Designing a minibinder against lipid-transfer protein cw18

How can a small protein grip a surface where oily methionine, leucine and phenylalanine side chains lie among polar groups? It has to cover the nonpolar patches while giving any polar atom it buries a partner in place of water. That is the problem at this largely helical site on the non-specific lipid-transfer protein cw18 from Phtheirospermum japonicum.

Target sequence: MTRVSAISCFETITTLMPCQLFLLGMGNSVTVPCCQGAESLSQLVSSHRDELKATCQCIKQAAAAMGVDAARAKQIPHLCNVSVPVPIDPNVNCDRFEIK

Starting minibinder, 94 residues: HVSFRELLELAAKEVRENADAIGVDINNPEAVQLAIQNVANGAFVLGPVEEKELKKEFMGGLDFMAEDYGFNFTDEHRETFFKIFKKVRKVAKQ

This is the structural model for those sequences.
Amino acid sequence: MTRVSAISCFETITTLMPCQLFLLGMGNSVTVPCCQGAESLSQLVSSHRDELKATCQCIKQAAAAMGVDAARAKQIPHLCNVSVPVPIDPNVNCDRFEIK
Amino acid sequence: HVSFRELLELAAKEVRENADAIGVDINNPEAVQLAIQNVANGAFVLGPVEEKELKKEFMGGLDFMAEDYGFNFTDEHRETFFKIFKKVRKVAKQ
Repeated sequence: MTRVSAISCFETITTLMPCQLFLLGMGNSVTVPCCQGAESLSQLVSSHRDELKATCQCIKQAAAAMGVDAARAKQIPHLCNVSVPVPIDPNVNCDRFEIK
Repeated sequence: HVSFRELLELAAKEVRENADAIGVDINNPEAVQLAIQNVANGAFVLGPVEEKELKKEFMGGLDFMAEDYGFNFTDEHRETFFKIFKKVRKVAKQ
């Protein structure tokens, strides 16, 4: 049986670790490593588009449980000039990524 | 109920006490912080993951850290890292 390589939730969260302190209100600025992480996440998610809904749910659930600041999270794409396909948002509607 | 901030504190204790054994330079605060986040994030995210898949999931995170954040982990570092992760995960599940 050949398993297609899937993005795990832990892998997704690990990609954003350099942003994590900023997202939690514990850091003061968006750093170069944070922006590099956002770009890496964009590339990783783009190569696994059939998993967008699951990735969205992972990020949403983690953001809510960890206490991610939604206003700070919205700054990441703008400050890093990166298009992240799934928002870092505890209140996002992940159903928009439903594949039928 | 253990909060995510409490997991960060426990992870910090375990990482600092075991830094050499897990291949983390105690004098590099960015490396130490990333290792702490990895353990705490793992404990939180991988809490419901079955034991037979747990090691595979955690080792994938270490591979990412080696490739993207420049860590150099031996097999012994990885095994010890997994052990402290499991200790923190056990607390997270209480």

All structures here are predicted, and every binding outcome is computed from them rather than measured. Three binder helices meet the target. Each design mutates the best design so far, initially the starting sequence, and replaces it only if predicted to bind better.

Binder L8, in helix 1, rests against target M26. Would you estimate that L8M strengthens, weakens or preserves binding? It preserves it, by this prediction. The methionine only grazes target L21 and no longer sits on M26, so that contact appears dispensable. With no gain, L8 stays.

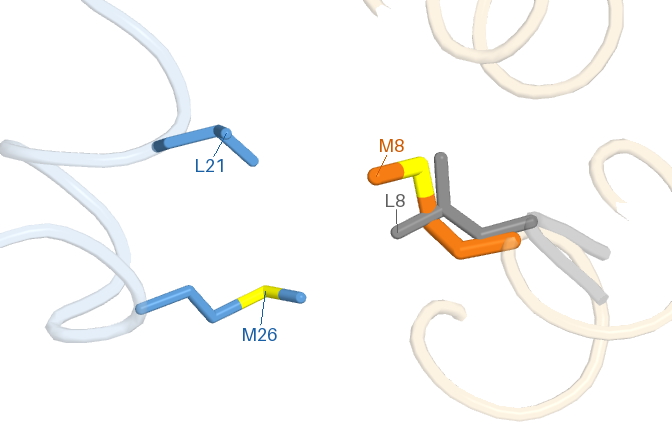
L8M near target L21 and M26, with the old side chain in gray, the new one in orange and target residues in blue. These views use one predicted model apiece and draw its polar contacts as dashes; the discussion ignores those that don't recur across predictions.

L8I replaces the same leucine beside target M26 with its isomer. Is this a stronger binder than the best design so far? No, it is predicted to be weaker. Isoleucine still meets M26, so the contacts do not explain the loss. Unlike leucine and methionine, it branches next to the backbone, which may suit this helix less well.

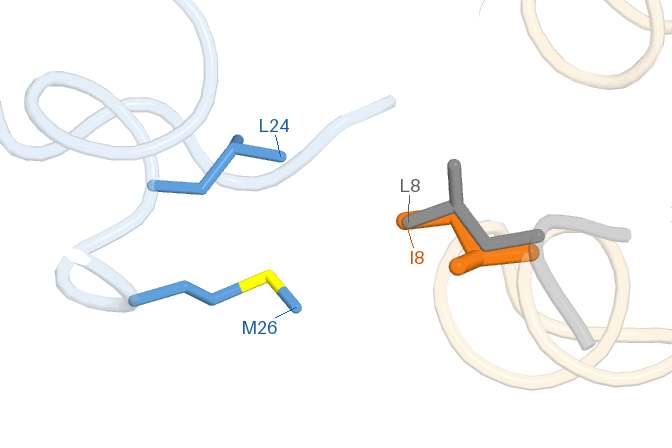
L8I near target L24 and M26.

Binder N41, in helix 2, lies against target I13 and hydrogen-bonds to target Q20. With N41D, would the binder hold on more firmly? No, far less firmly, according to the prediction. Aspartate keeps both contacts, and binder F4 reaches Q20, but binder Y69 loses its hydrogen bond to the target T14 backbone and its contact with target M17. A likely cost is burying a negative charge where a neutral amide fits.

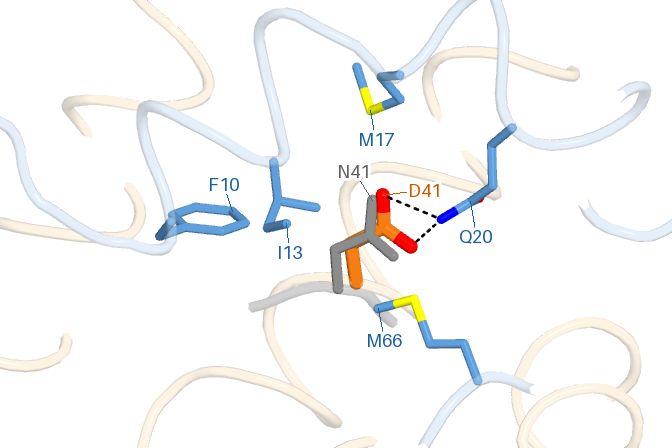
N41D among target F10, I13, M17, Q20 and M66.

Binder Q37, also in helix 2, touches target M17 and hydrogen-bonds to its backbone and to target Q20. Would Q37M lose grip? Yes, its modelled grip loosens. Methionine lies against target M17, Q20 and L21 but makes neither hydrogen bond. Binder L8 also loses target M26, and binder Y69 loses target T14 and M17. Nonpolar contact seems a poor substitute for the amide's bonds.

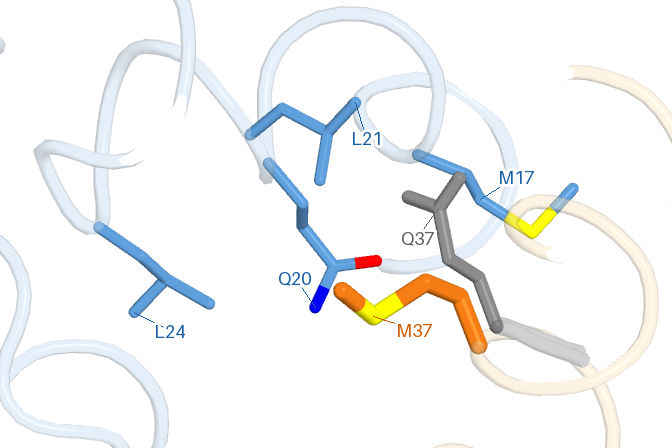
Q37M beside target M17, Q20, L21 and L24.

Binder D68, in helix 3, has no consistent contact with the target. Is D68Y worse at binding than the best design so far? No, it is predicted to be better, and it is carried forward. Tyrosine reaches target T15 and S40, hydrogen-bonding to the serine. Binder F4, F64 and M65 also pick up target Q20, E11 and T14, respectively. The longer side chain probably helps by extending the interface, and removing a negative charge may contribute.

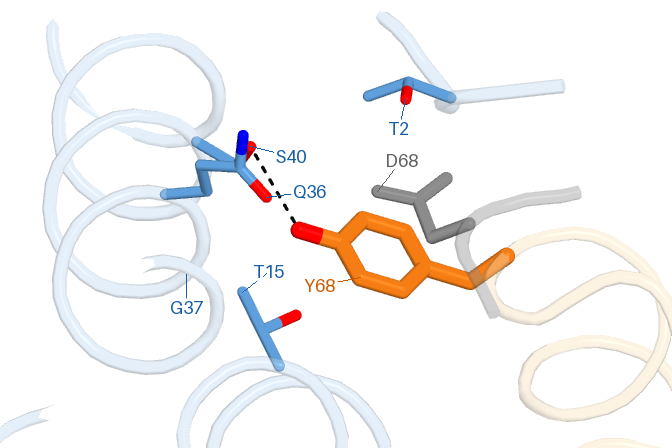
D68Y near target T15, Q36, G37 and S40.

Binder L46, in helix 2, leans on target F10. Is L46Y a stronger binder? No, it is computed to be far weaker. The binder can no longer be placed reliably on the target, so there are no new contacts to interpret. Perhaps the larger ring and its hydroxyl cannot fit beside F10.

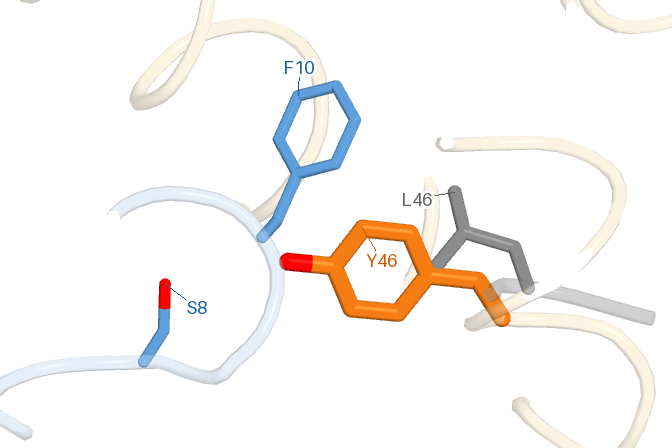
L46Y near target S8 and F10.

Binder N38, in helix 2, only brushes target F10 and M17 at this stage. In binder helix 3, G60 has no regular partner, while Y68 meets target T15 and S40. Does N38F/G60R/Y68K strengthen, weaken or preserve binding? It strengthens it, by the computed estimate, and all three mutations are kept.

The new phenylalanine settles against target F10 and M17. The arginine forms a salt bridge with target E11 and a hydrogen bond to the target S5 backbone, while the lysine retains the T15 contact and S40 hydrogen bond. Binder V45 also gains target I13. Better nonpolar coverage is a plausible reason, but this design alone cannot assign credit to any one mutation.

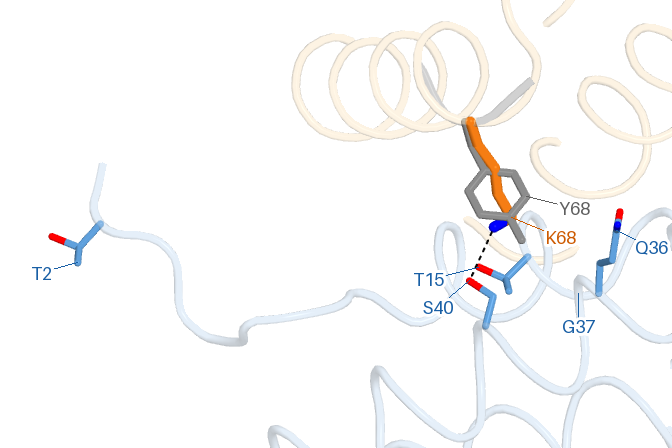
Y68K near target T15, Q36, G37 and S40.

N41M removes the binder amide that touches target I13 and bonds to target Q20. Does it bind more strongly than the best design so far? No, the prediction is far weaker, with no trustworthy arrangement of the complex. Taken with N41D, this suggests that the position needs a side chain that is compact, polar and uncharged.

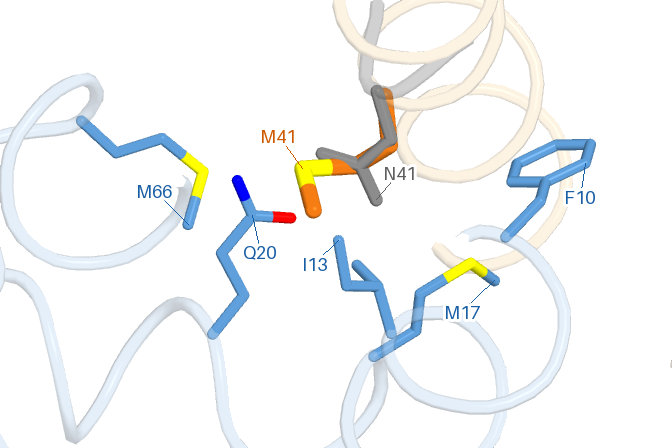
N41M among target F10, I13, M17, Q20 and M66.

Binder R5, in helix 1, hydrogen-bonds to the target L24 backbone and lies along target M26. Would R5A give a firmer hold? No, the predicted hold is about as firm as before, and R5 stays. Alanine makes no lasting contact, which suggests that the arginine's interactions add little.

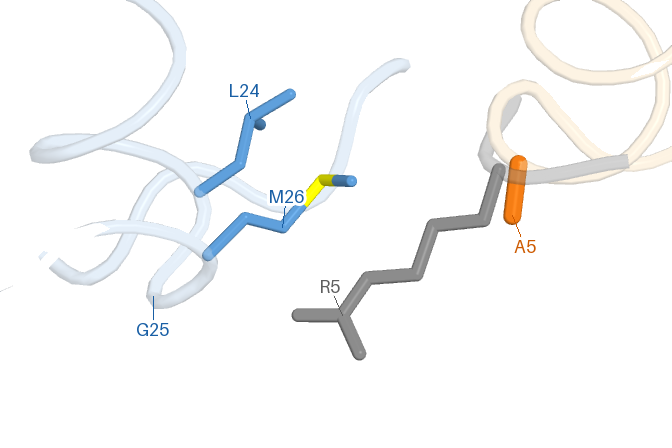
R5A near target L24, G25 and M26.

I26A/E53D/R60E changes two binder residues without regular target contacts, I26 in a loop and E53 in helix 3, along with the arginine that engages target S5 and E11. Would this design lose grip? No, its expected grip is about the same, and it is not adopted. The glutamate just skims target R3. Binder F44 gains target A62, while binder F4, V45 and M65 lose target Q20, I13 and M17, respectively. The salt bridge looks dispensable, although the other mutations could mask its loss.

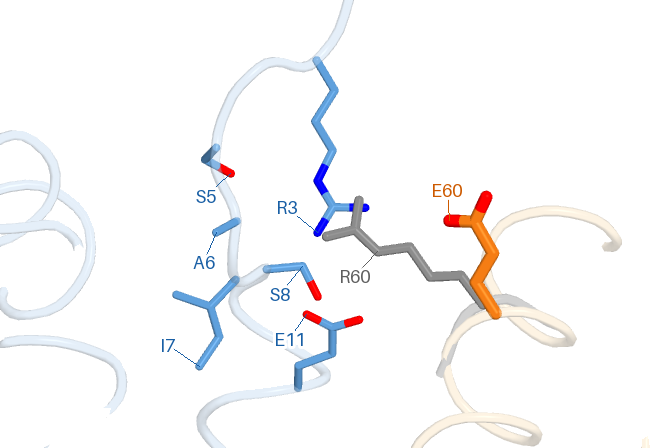
R60E near target R3, S5 and E11.

Binder F38 covers target F10 and M17. In binder helix 3, K56 has no stable partner and F64 sits against target E11 and T14. Is F38Y/K56G/F64Y worse than the best design so far? Yes, predicted binding is far worse. Both rings keep their contacts, and binder Y64 adds a hydrogen bond to target T15, but binder F4 loses target Q20 and binder V45 loses target I13. A buried hydroxyl could be costly, or glycine could destabilize the helix, but these causes cannot be separated.

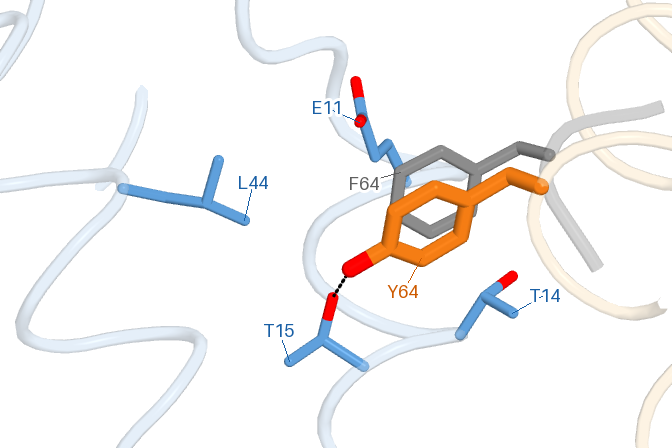
F64Y beside target E11, T14, T15 and L44.

Binder F4, in helix 1, nestles against target Q20, L24 and M66. Is F4N a stronger binder? No, it is modelled as far weaker. Asparagine touches M66 and bonds to its backbone but leaves the other two uncovered. Binder R5 loses its bond to L24, and binder L8 and F44 lose target M26 and M66, respectively. The large nonpolar ring probably anchors this part of the interface.

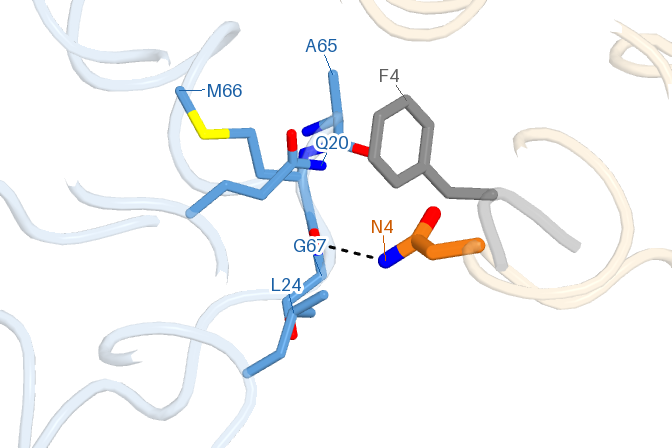
F4N near target Q20, L24, A65 and M66.

R60K keeps the positive charge of the binder residue that engages target S5 and E11. Is your estimate that it strengthens, weakens or preserves binding? It preserves it, by this prediction, and R60 stays. Lysine finds no consistent partner, and the other contacts shift as they do with I26A/E53D/R60E. This single mutation is cleaner evidence that the salt bridge contributes little.

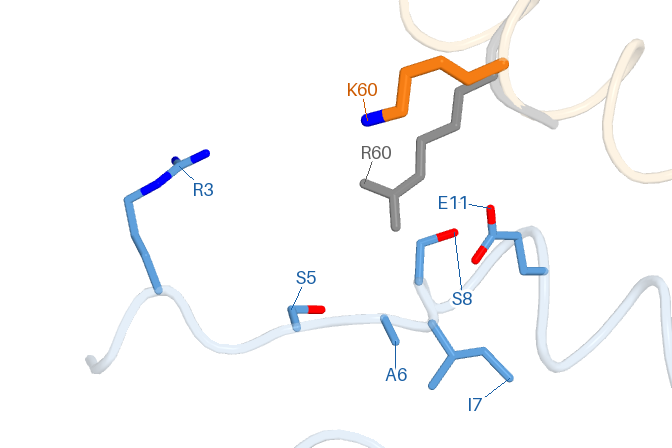
R60K near target R3, S5 and E11.

R5K shortens the binder side chain that meets the target L24 backbone and target M26. Does it outdo the best design so far? No, computed binding is equivalent, so it is set aside. Lysine loses the hydrogen bond and only brushes M26, while binder F4 loses target Q20. As with alanine, the bond seems unnecessary, perhaps because water readily replaces it.

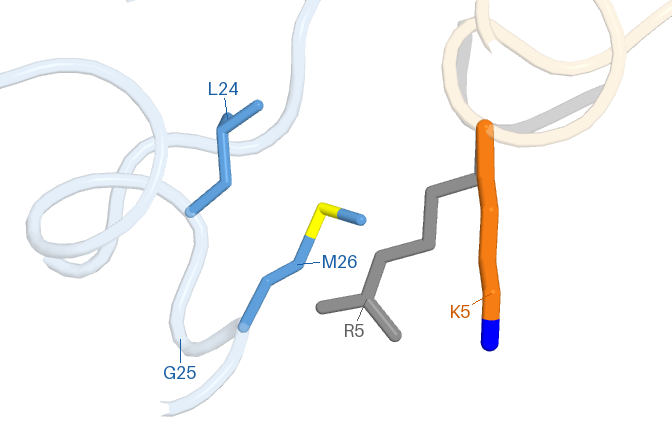
R5K near target L24, G25 and M26.

R5M puts an uncharged chain in place of that same arginine beside target L24 and M26. Would the binder hold on more firmly? No, it is predicted to hold about as firmly, and R5 remains. Methionine keeps the M26 contact without the hydrogen bond. Neither charge nor length appears to matter much here.

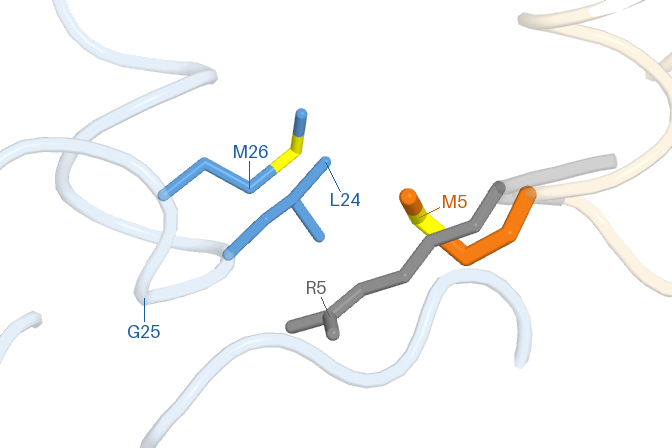
R5M near target L24, G25 and M26.

R60D reverses the charge of the binder arginine paired with target E11 and bonded to target S5. Would it lose grip? No, the modelled grip stays about the same, and R60 is retained. Aspartate makes only glancing contact with target R3, and the same shifts appear elsewhere as with R60K. Tolerance of either charge suggests that the gain from N38F/G60R/Y68K owes more to one or both of its other mutations.

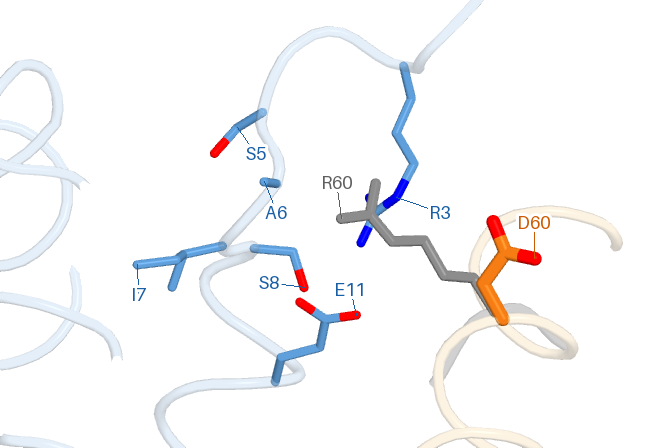
R60D near target R3, S5 and E11.

Binder F44, in helix 2, rests on target A65 and M66. Is F44I worse at binding than the best design so far? No, it is predicted to be better, and it is kept. Isoleucine touches only M66, which binder N41 now also reaches, while binder F4 loses target Q20. The smaller side chain may let helix 2 seat more snugly against M66.

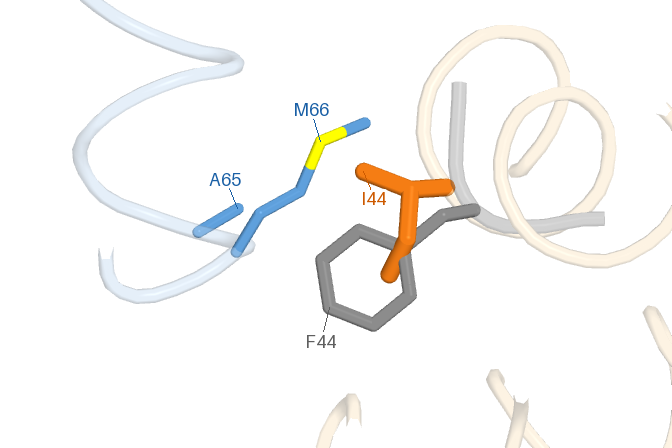
F44I beside target A65 and M66.

The best design overall carries N38F/F44I/G60R/D68K and is predicted to bind far better than the start.

Its sequence: HVSFRELLELAAKEVRENADAIGVDINNPEAVQLAIQFVANGAIVLGPVEEKELKKEFMRGLDFMAEKYGFNFTDEHRETFFKIFKKVRKVAKQ

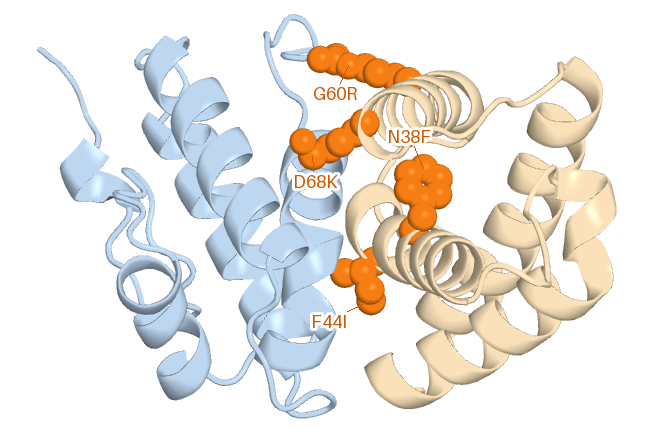
The whole final complex, with the target in pale blue, the binder in pale orange and side chains that differ from the start as orange spheres.

The predictions favor a binder that surrounds a neutral polar center with well-fitted nonpolar side chains. At that center, the amides of binder Q37 and N41 hydrogen-bond to target Q20. Around them, binder F4 covers target L24 and M66, binder L46 meets target F10, and isoleucine suits target M66 better than phenylalanine at binder position 44. Binder position 68 benefits from a side chain long enough to reach target T15 and hydrogen-bond to target S40. Binder F38, over target F10 and M17, belongs to a favored combination, although its own contribution is not isolated.

Binder positions 5 and 60 tolerate every replacement tried, despite their attractive-looking bonds. The predictions advise against aspartate or methionine at binder position 41, methionine at 37, a small polar residue at 4, tyrosine at 46, isoleucine at 8 and the combination F38Y/K56G/F64Y.